# Mutating a nanobody against a Eubacteriales helix-turn-helix domain-containing protein

Target sequence: MNKYTPPDFETIQKANAGDFAAMQKLLAHYNAYIMFFATHNGVVNYVYAEEIKARLMKAVLKFDIDR

Starting nanobody, numbered sequentially along the chain: EVQLVESGGGLVQPGGSLRLSCAASGRSISDYAMAWFRQAPGQEREFVAGIGGLLDFPLYADSVRGRFTNSRDNSKNTLYLQMNSLRAEDTAVYYCAAVRPGGPMMSIGDEDYDYWGQGTLVTVSS

Predicted complex (target, then binder):
Amino acid sequence: MNKYTPPDFETIQKANAGDFAAMQKLLAHYNAYIMFFATHNGVVNYVYAEEIKARLMKAVLKFDIDR
Amino acid sequence: EVQLVESGGGLVQPGGSLRLSCAASGRSISDYAMAWFRQAPGQEREFVAGIGGLLDFPLYADSVRGRFTNSRDNSKNTLYLQMNSLRAEDTAVYYCAAVRPGGPMMSIGDEDYDYWGQGTLVTVSS
């Protein structure tokens, strides 16, 4: 697995505020991990991959940036 | 700095269950991605299950999906791994790990985790 390079904080802040392009950049940044979790017996479960993406988006939008 | 201590390992028969605990001290675990890894003799350390600071739901390696449940109790600053339907291939030393502050929201690579416990041995044998 390739070494993770964290997204910059500005991208996280923009995605938290609902910026569509920033959210897409975050999803792309985590795509390898999303595919890892969605692969079962060597076959990608695309329905589950979309569920993981949706949950990640919800987590980013619910994050309390002020905490 | 966070300190992690695993407990709950032991000897169990195939099909049995164990619950591992990872007690954290020094800092709250609620803001950090955390994971369980395991290492069997002669094998590389492998990802088992994770939960992120922002991701309030667990994620699993394919080999344990449906059998293991990863959970976090923030009031006790403790991460749990409920292991059911254990198999001989689950025999390993299990480690709890956490990313550094500012680290990734999720990761399966052990190189992304900076804080590690000492490990707890799980042996599944008939």

All structures and binding changes here are predicted by a computational model, not measured.

## Design 1: F57M/M105F

The F57M/M105F mutant should bind the target more tightly than the starting nanobody. In CDR2, M57 keeps the contact with target R55 and adds Y48, E51 and I52. In CDR3, F105 retains methionine's packing and backbone hydrogen bond with target Y30 while also reaching L56, A59, V60 and F63. The ring probably fills this hydrophobic surface better, although either mutation could supply the gain. Both are carried forward.

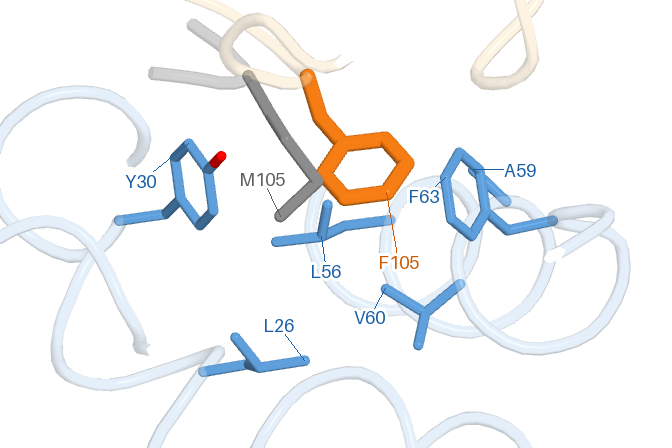
M105F beside target Y30, L56, V60 and F63, with the old side chain gray, the new one orange and target residues blue. Here and below, any dashes link polar atoms that lie close in one sampled model; the text counts only contacts that most of the models share.

## Design 2: L54T/F105Y

There is reason to expect that L54T/F105Y makes binding much weaker than in design 1. CDR2 residue L54 had touched target A59 and F63, on the surface also covered by F105. The mutant cannot be placed reliably, but its new hydroxyl groups may be costly to bury there. Neither mutation is kept.

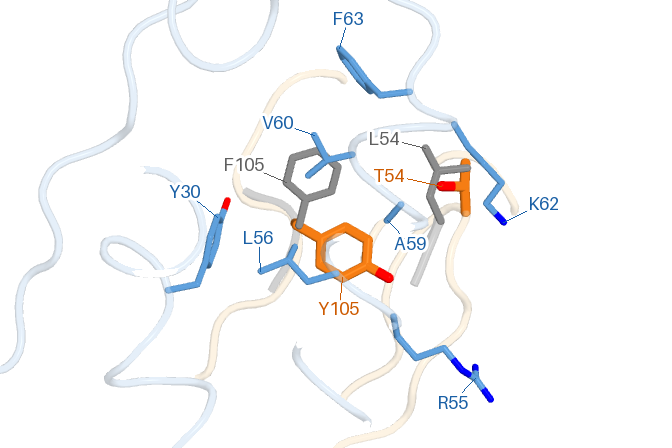
L54T/F105Y laid onto the earlier pose, near target Y30, L56, A59 and F63.

## Design 3: L55I/M106L

What L55I/M106L does, in the model, is leave binding about as it was. In CDR2, I55 meets target R55 and L56 as leucine did. In CDR3, L106 keeps target Y30 and Y33 but loses F37 and L56. These hydrophobic exchanges seem tolerated, and design 1 remains the best design so far.

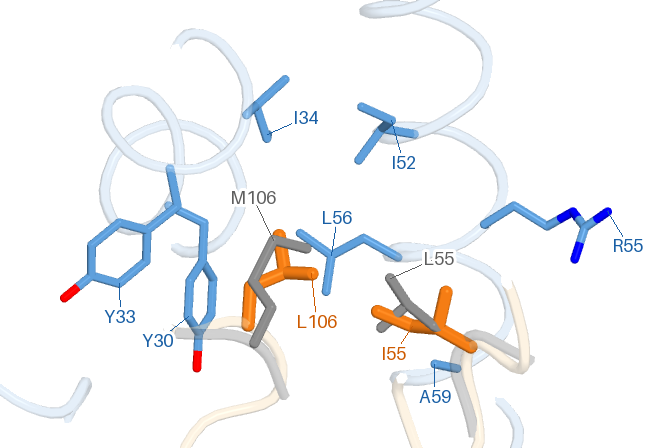
L55I/M106L with target Y30, Y33, R55 and L56.

## Design 4: L59R/P104L

The sequence containing L59R/P104L is predicted to bind far more loosely and is set aside. Previously, L59 in CDR2 rested against target F37 and I52, and P104 in CDR3 against target Y30. No dependable structure emerges, so a buried charge at 59 and an altered loop at 104 are only possible explanations.

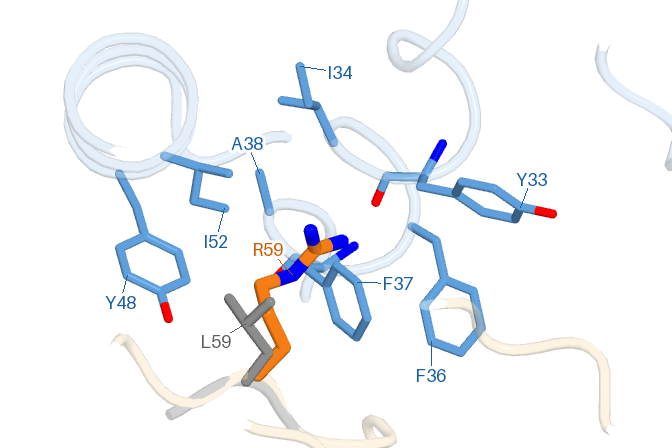
L59R laid onto the earlier pose, near target F37, Y48 and I52.

## Design 5: L59I/S107G

With L59I/S107G introduced, predicted affinity falls sharply, so design 1 stands. Glycine removes the CDR3 side chain that touched and hydrogen-bonded to target Y33, while isoleucine changes the shape presented to target F37 and I52. The mutant's placement is too uncertain to show which matters.

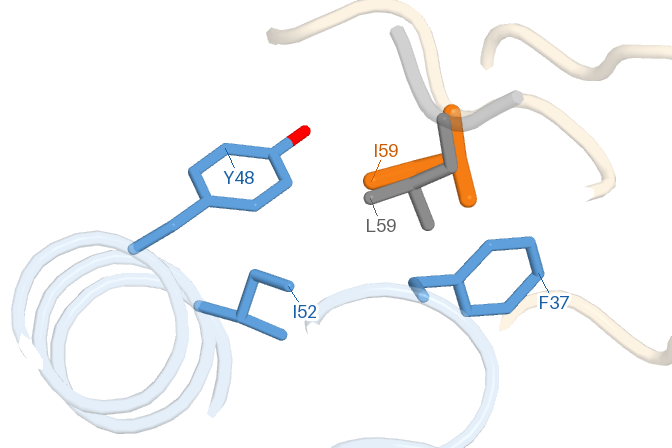
L59I with target F37, Y48 and I52.

## Design 6: G102R/M106P

The G102R/M106P mutant should bind more tightly than the best design so far. In CDR3, G102 had no stable partner, whereas R102 grazes target Y4 and P6. P106 only brushes target Y33 and F37, giving up methionine's broader packing.

These light contacts do not explain the gain. Replacing glycine and adding proline may stiffen the loop, and elsewhere framework D62 gains contact with target T39 and N41. Both mutations are carried forward.

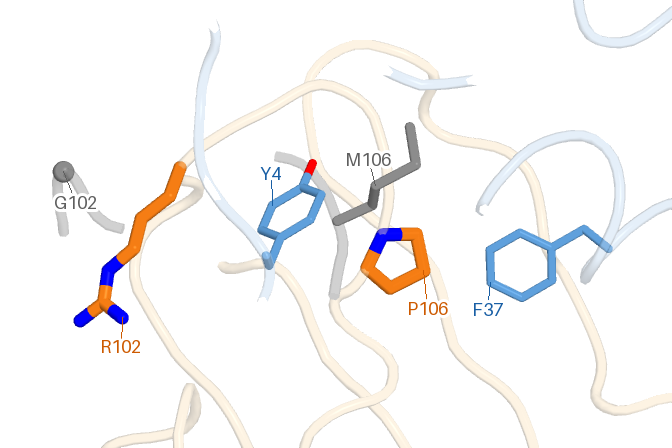
G102R/M106P near target Y4 and F37, with the old binder laid onto the new pose.

## Design 7: S107L

There is reason to expect that S107L makes binding stronger than in design 6. Serine touched target Y4 and hydrogen-bonded to Y33; leucine packs against both rings. Binder A61 also gains contact with target F36, and binder E111 with target K3. This single mutation suggests that covering the tyrosines is worth more than the serine's hydrogen bond. It is kept.

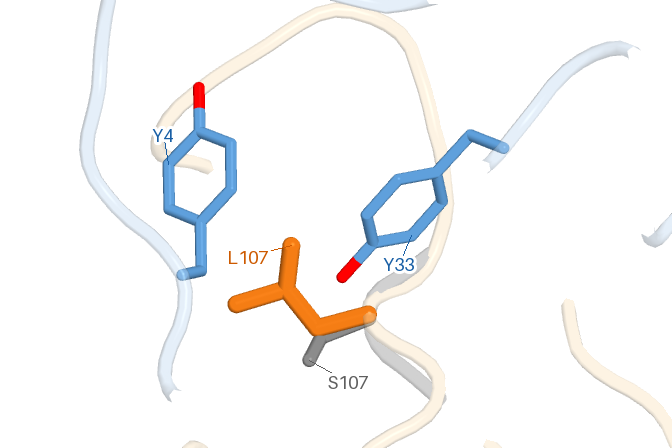
S107L with target Y4 and Y33.

## Design 8: L107D

What L107D is predicted to do is greatly reduce binding. Aspartate restores a hydrogen bond to target Y33 but loses the packing on both tyrosines. That bond probably cannot repay the lost hydrophobic contact and the cost of drawing a charge out of water. Leucine stays.

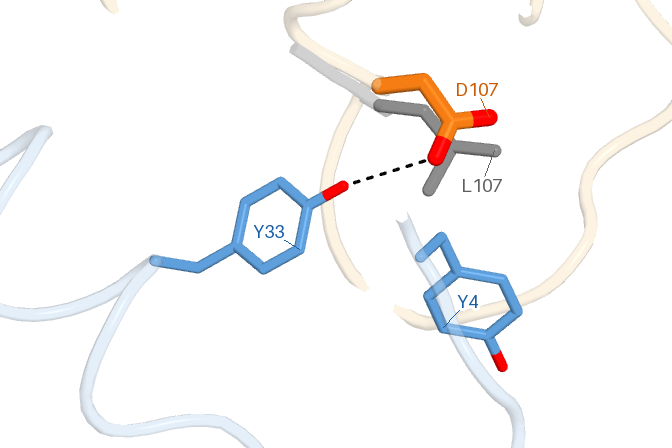
L107D with target Y4 and Y33.

## Design 9: L107E/I108V

The sequence containing L107E/I108V is expected to bind more loosely than design 7. Like aspartate, E107 trades tyrosine packing for a hydrogen bond to target Y33. Its smaller neighbor V108 keeps target M1, F36 and F37 but loses Y33. Both changes may leave the aromatic surface less well covered, and neither is kept.

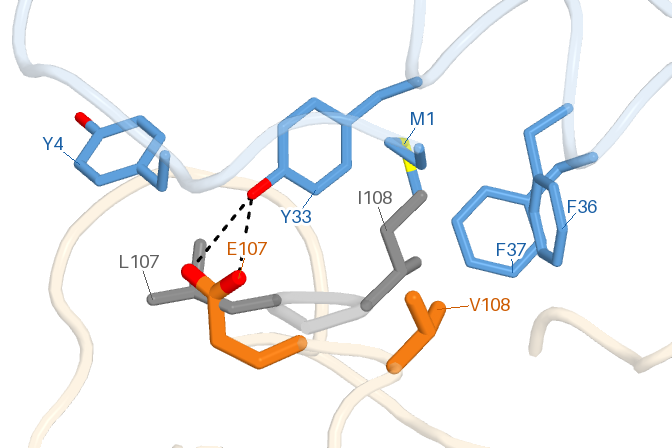
L107E/I108V with target M1, Y4, Y33, F36 and F37.

## Design 10: D112S

With D112S introduced, computed affinity falls. In CDR3, D112 lay against target K3 and Y4 and hydrogen-bonded to the Y4 backbone, whereas serine makes no lasting contact. It is probably too short to hold this N-terminal segment, so aspartate is retained.

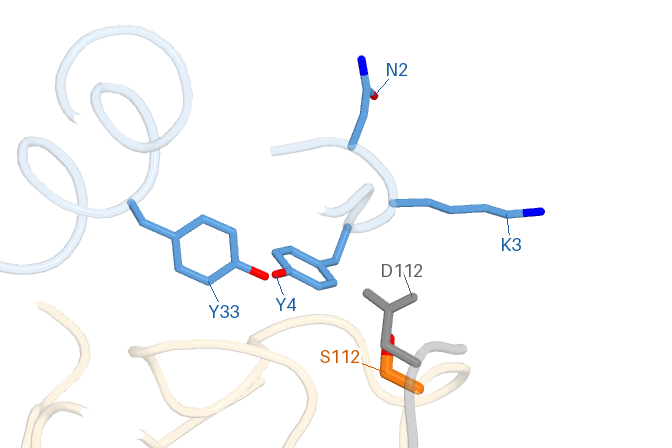
D112S with target N2, K3, Y4 and Y33.

## Design 11: L54N/L107R

The L54N/L107R mutant should bind far less tightly than design 7. L54 packed against target A59, V60 and F63, but asparagine only skims A59 and F63. R107 keeps target Y4 and loses Y33. Polar groups seem poor substitutes for these leucines, although their effects cannot be separated. Both mutations are dropped.

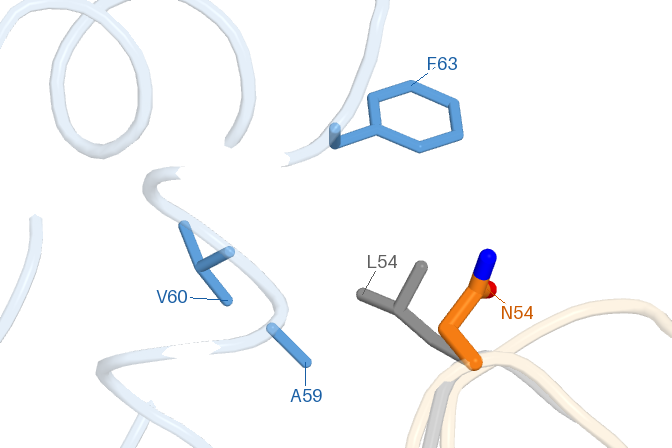
L54N with target A59, V60 and F63.

## Design 12: G103S/I108L

There is reason to expect that G103S/I108L strengthens binding relative to design 7. In CDR3, G103 lightly touched target Y4 and Y30, while serine settles against Y4. L108 keeps isoleucine's packing with target M1, Y33, F36 and F37, though a backbone hydrogen bond to Y33 disappears. A less flexible loop or a better-fitting branch may account for the gain. The pair is carried forward.

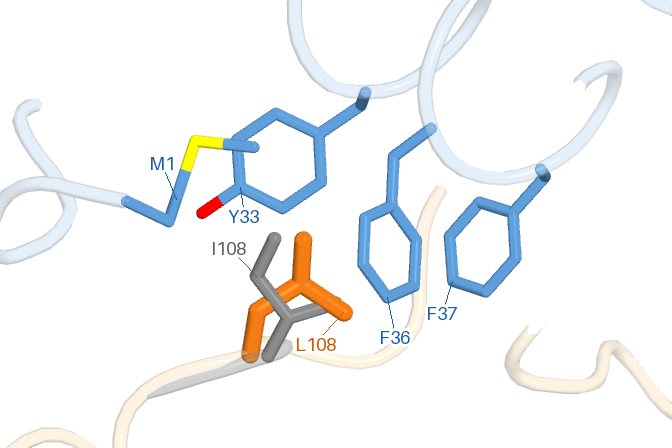
I108L with target M1, Y33, F36 and F37.

## Design 13: P106Q/D112L

What P106Q/D112L does, by prediction, is reduce binding far below that of design 12. Q106 exchanges proline's packing on target F37 for glancing contact with Y33 and F37. L112 loses target K3, and its side chain cannot hydrogen-bond to the Y4 backbone, echoing D112S. Neither mutation is kept.

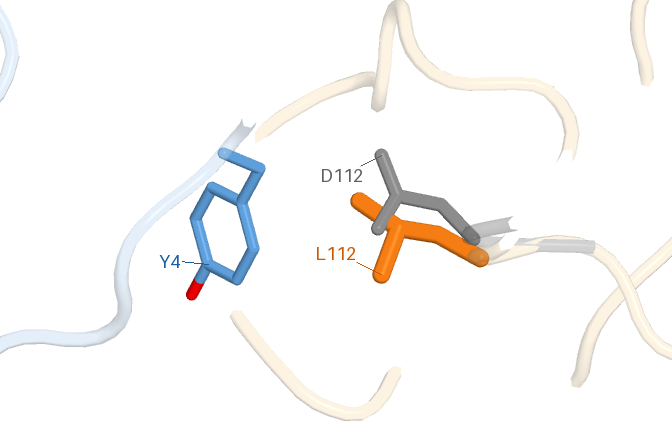
D112L near target Y4, with the old binder laid onto the new pose.

## Design 14: L59V/P106E

The sequence containing L59V/P106E is modelled as binding much more loosely and is discarded. V59 still meets target F37, but E106 loses that ring and only grazes Y33. A charge beside these aromatic residues is plausibly unfavorable, though the shorter valine may also contribute.

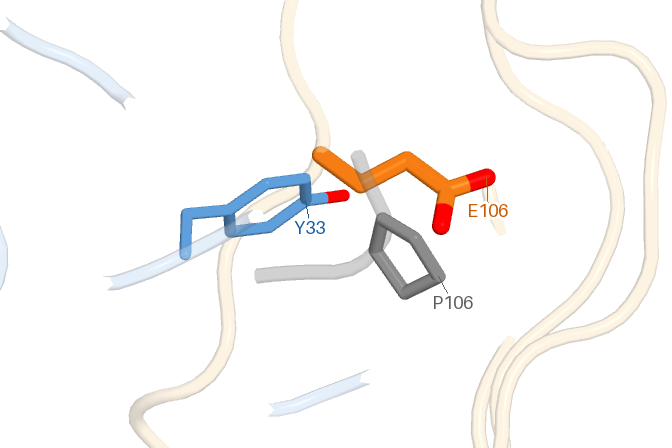
P106E near target Y33, with the old binder laid onto the new pose.

## Design 15: R102G/L107S

With R102G/L107S restoring the starting residues at these positions, predicted affinity falls steeply. G102 loses the packing and backbone hydrogen bond with target Y4, merely brushing F63, and S107 holds neither Y4 nor Y33. The binder also shifts, suggesting that these contacts helped to seat it. Design 12 stands.

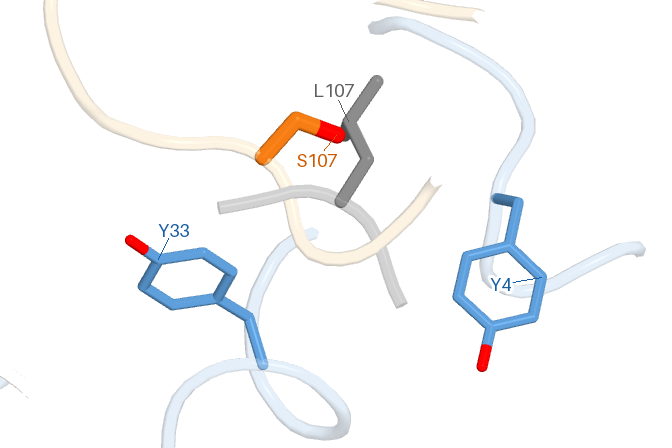
L107S with target Y4 and Y33.

## Design 16: L54W/L108V

The L54W/L108V mutant should bind less tightly than the best design so far and is not kept. W54 retains target F63 and exchanges A59 for V60, while V108 touches the same residues as leucine. The contacts leave the loss largely unexplained; tryptophan may be too bulky or valine too small.

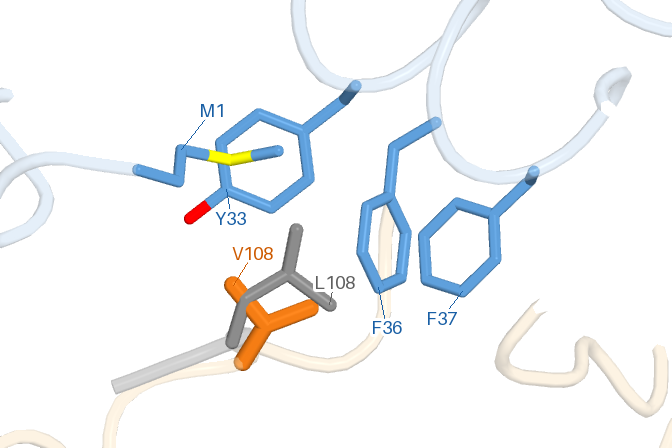
L108V with target M1, Y33, F36 and F37.

## Design 17: L54W/L108N

There is reason to expect that L54W/L108N makes binding much weaker than in design 12. W54 touches only target F63, and N108 keeps target F36 but loses M1, Y33 and F37. Because design 16 shares W54, the larger loss points to asparagine, whose amide probably suits this hydrophobic patch less than valine does. Neither mutation is kept.

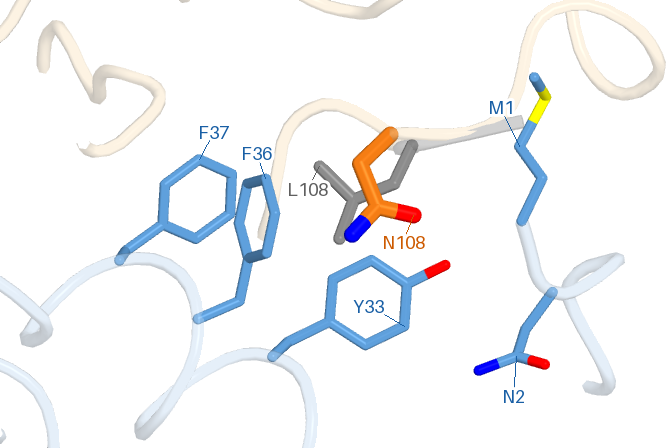
L108N with target M1, Y33, F36 and F37.

## What the target wants from a binder

Design 12 is the best overall. It carries F57M/G102R/G103S/M105F/M106P/S107L/I108L and is predicted to bind far more strongly than the starting nanobody, with a confidently modelled interface.

Final sequence: EVQLVESGGGLVQPGGSLRLSCAASGRSISDYAMAWFRQAPGQEREFVAGIGGLLDMPLYADSVRGRFTNSRDNSKNTLYLQMNSLRAEDTAVYYCAAVRPRSPFPLLGDEDYDYWGQGTLVTVSS

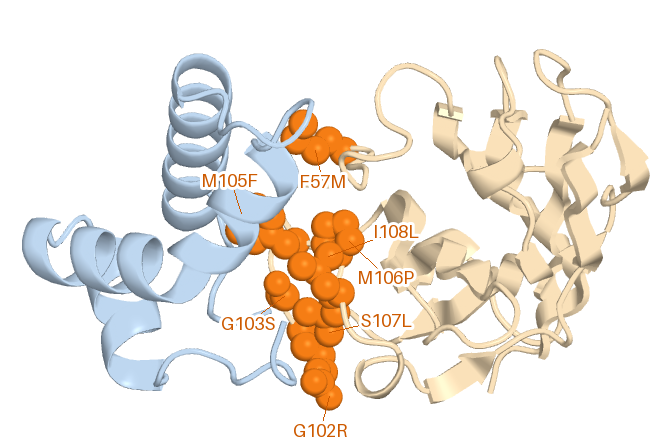
The final complex, with the target pale blue, the binder pale orange and side chains that differ from the start as orange spheres.

The predictions favor a hydrophobic CDR3 spread over the target's aromatic residues. Binder F105 now lies among target Y30, Y33, I34, F37, I52 and L56, flanked by prolines at 104 and 106. Leucine at 107 covers target Y4 and Y33, and leucine at 108 covers M1, Y33, F36 and F37. In CDR2, nonpolar L54, L55, M57 and L59 extend the packing along the target's helices.

Polar groups are favored where they meet the target's loops. The D112 side chain and R102 backbone of the binder hydrogen-bond to target Y4, while framework D62 and R65, which were never varied, engage the target loop around H40.

The predictions disfavor charged or small polar residues at 107, asparagine at 108, and losing the aspartate at 112. Polar replacements at 54, 59, 105 and 106 also look unfavorable, although that evidence comes only from paired mutations.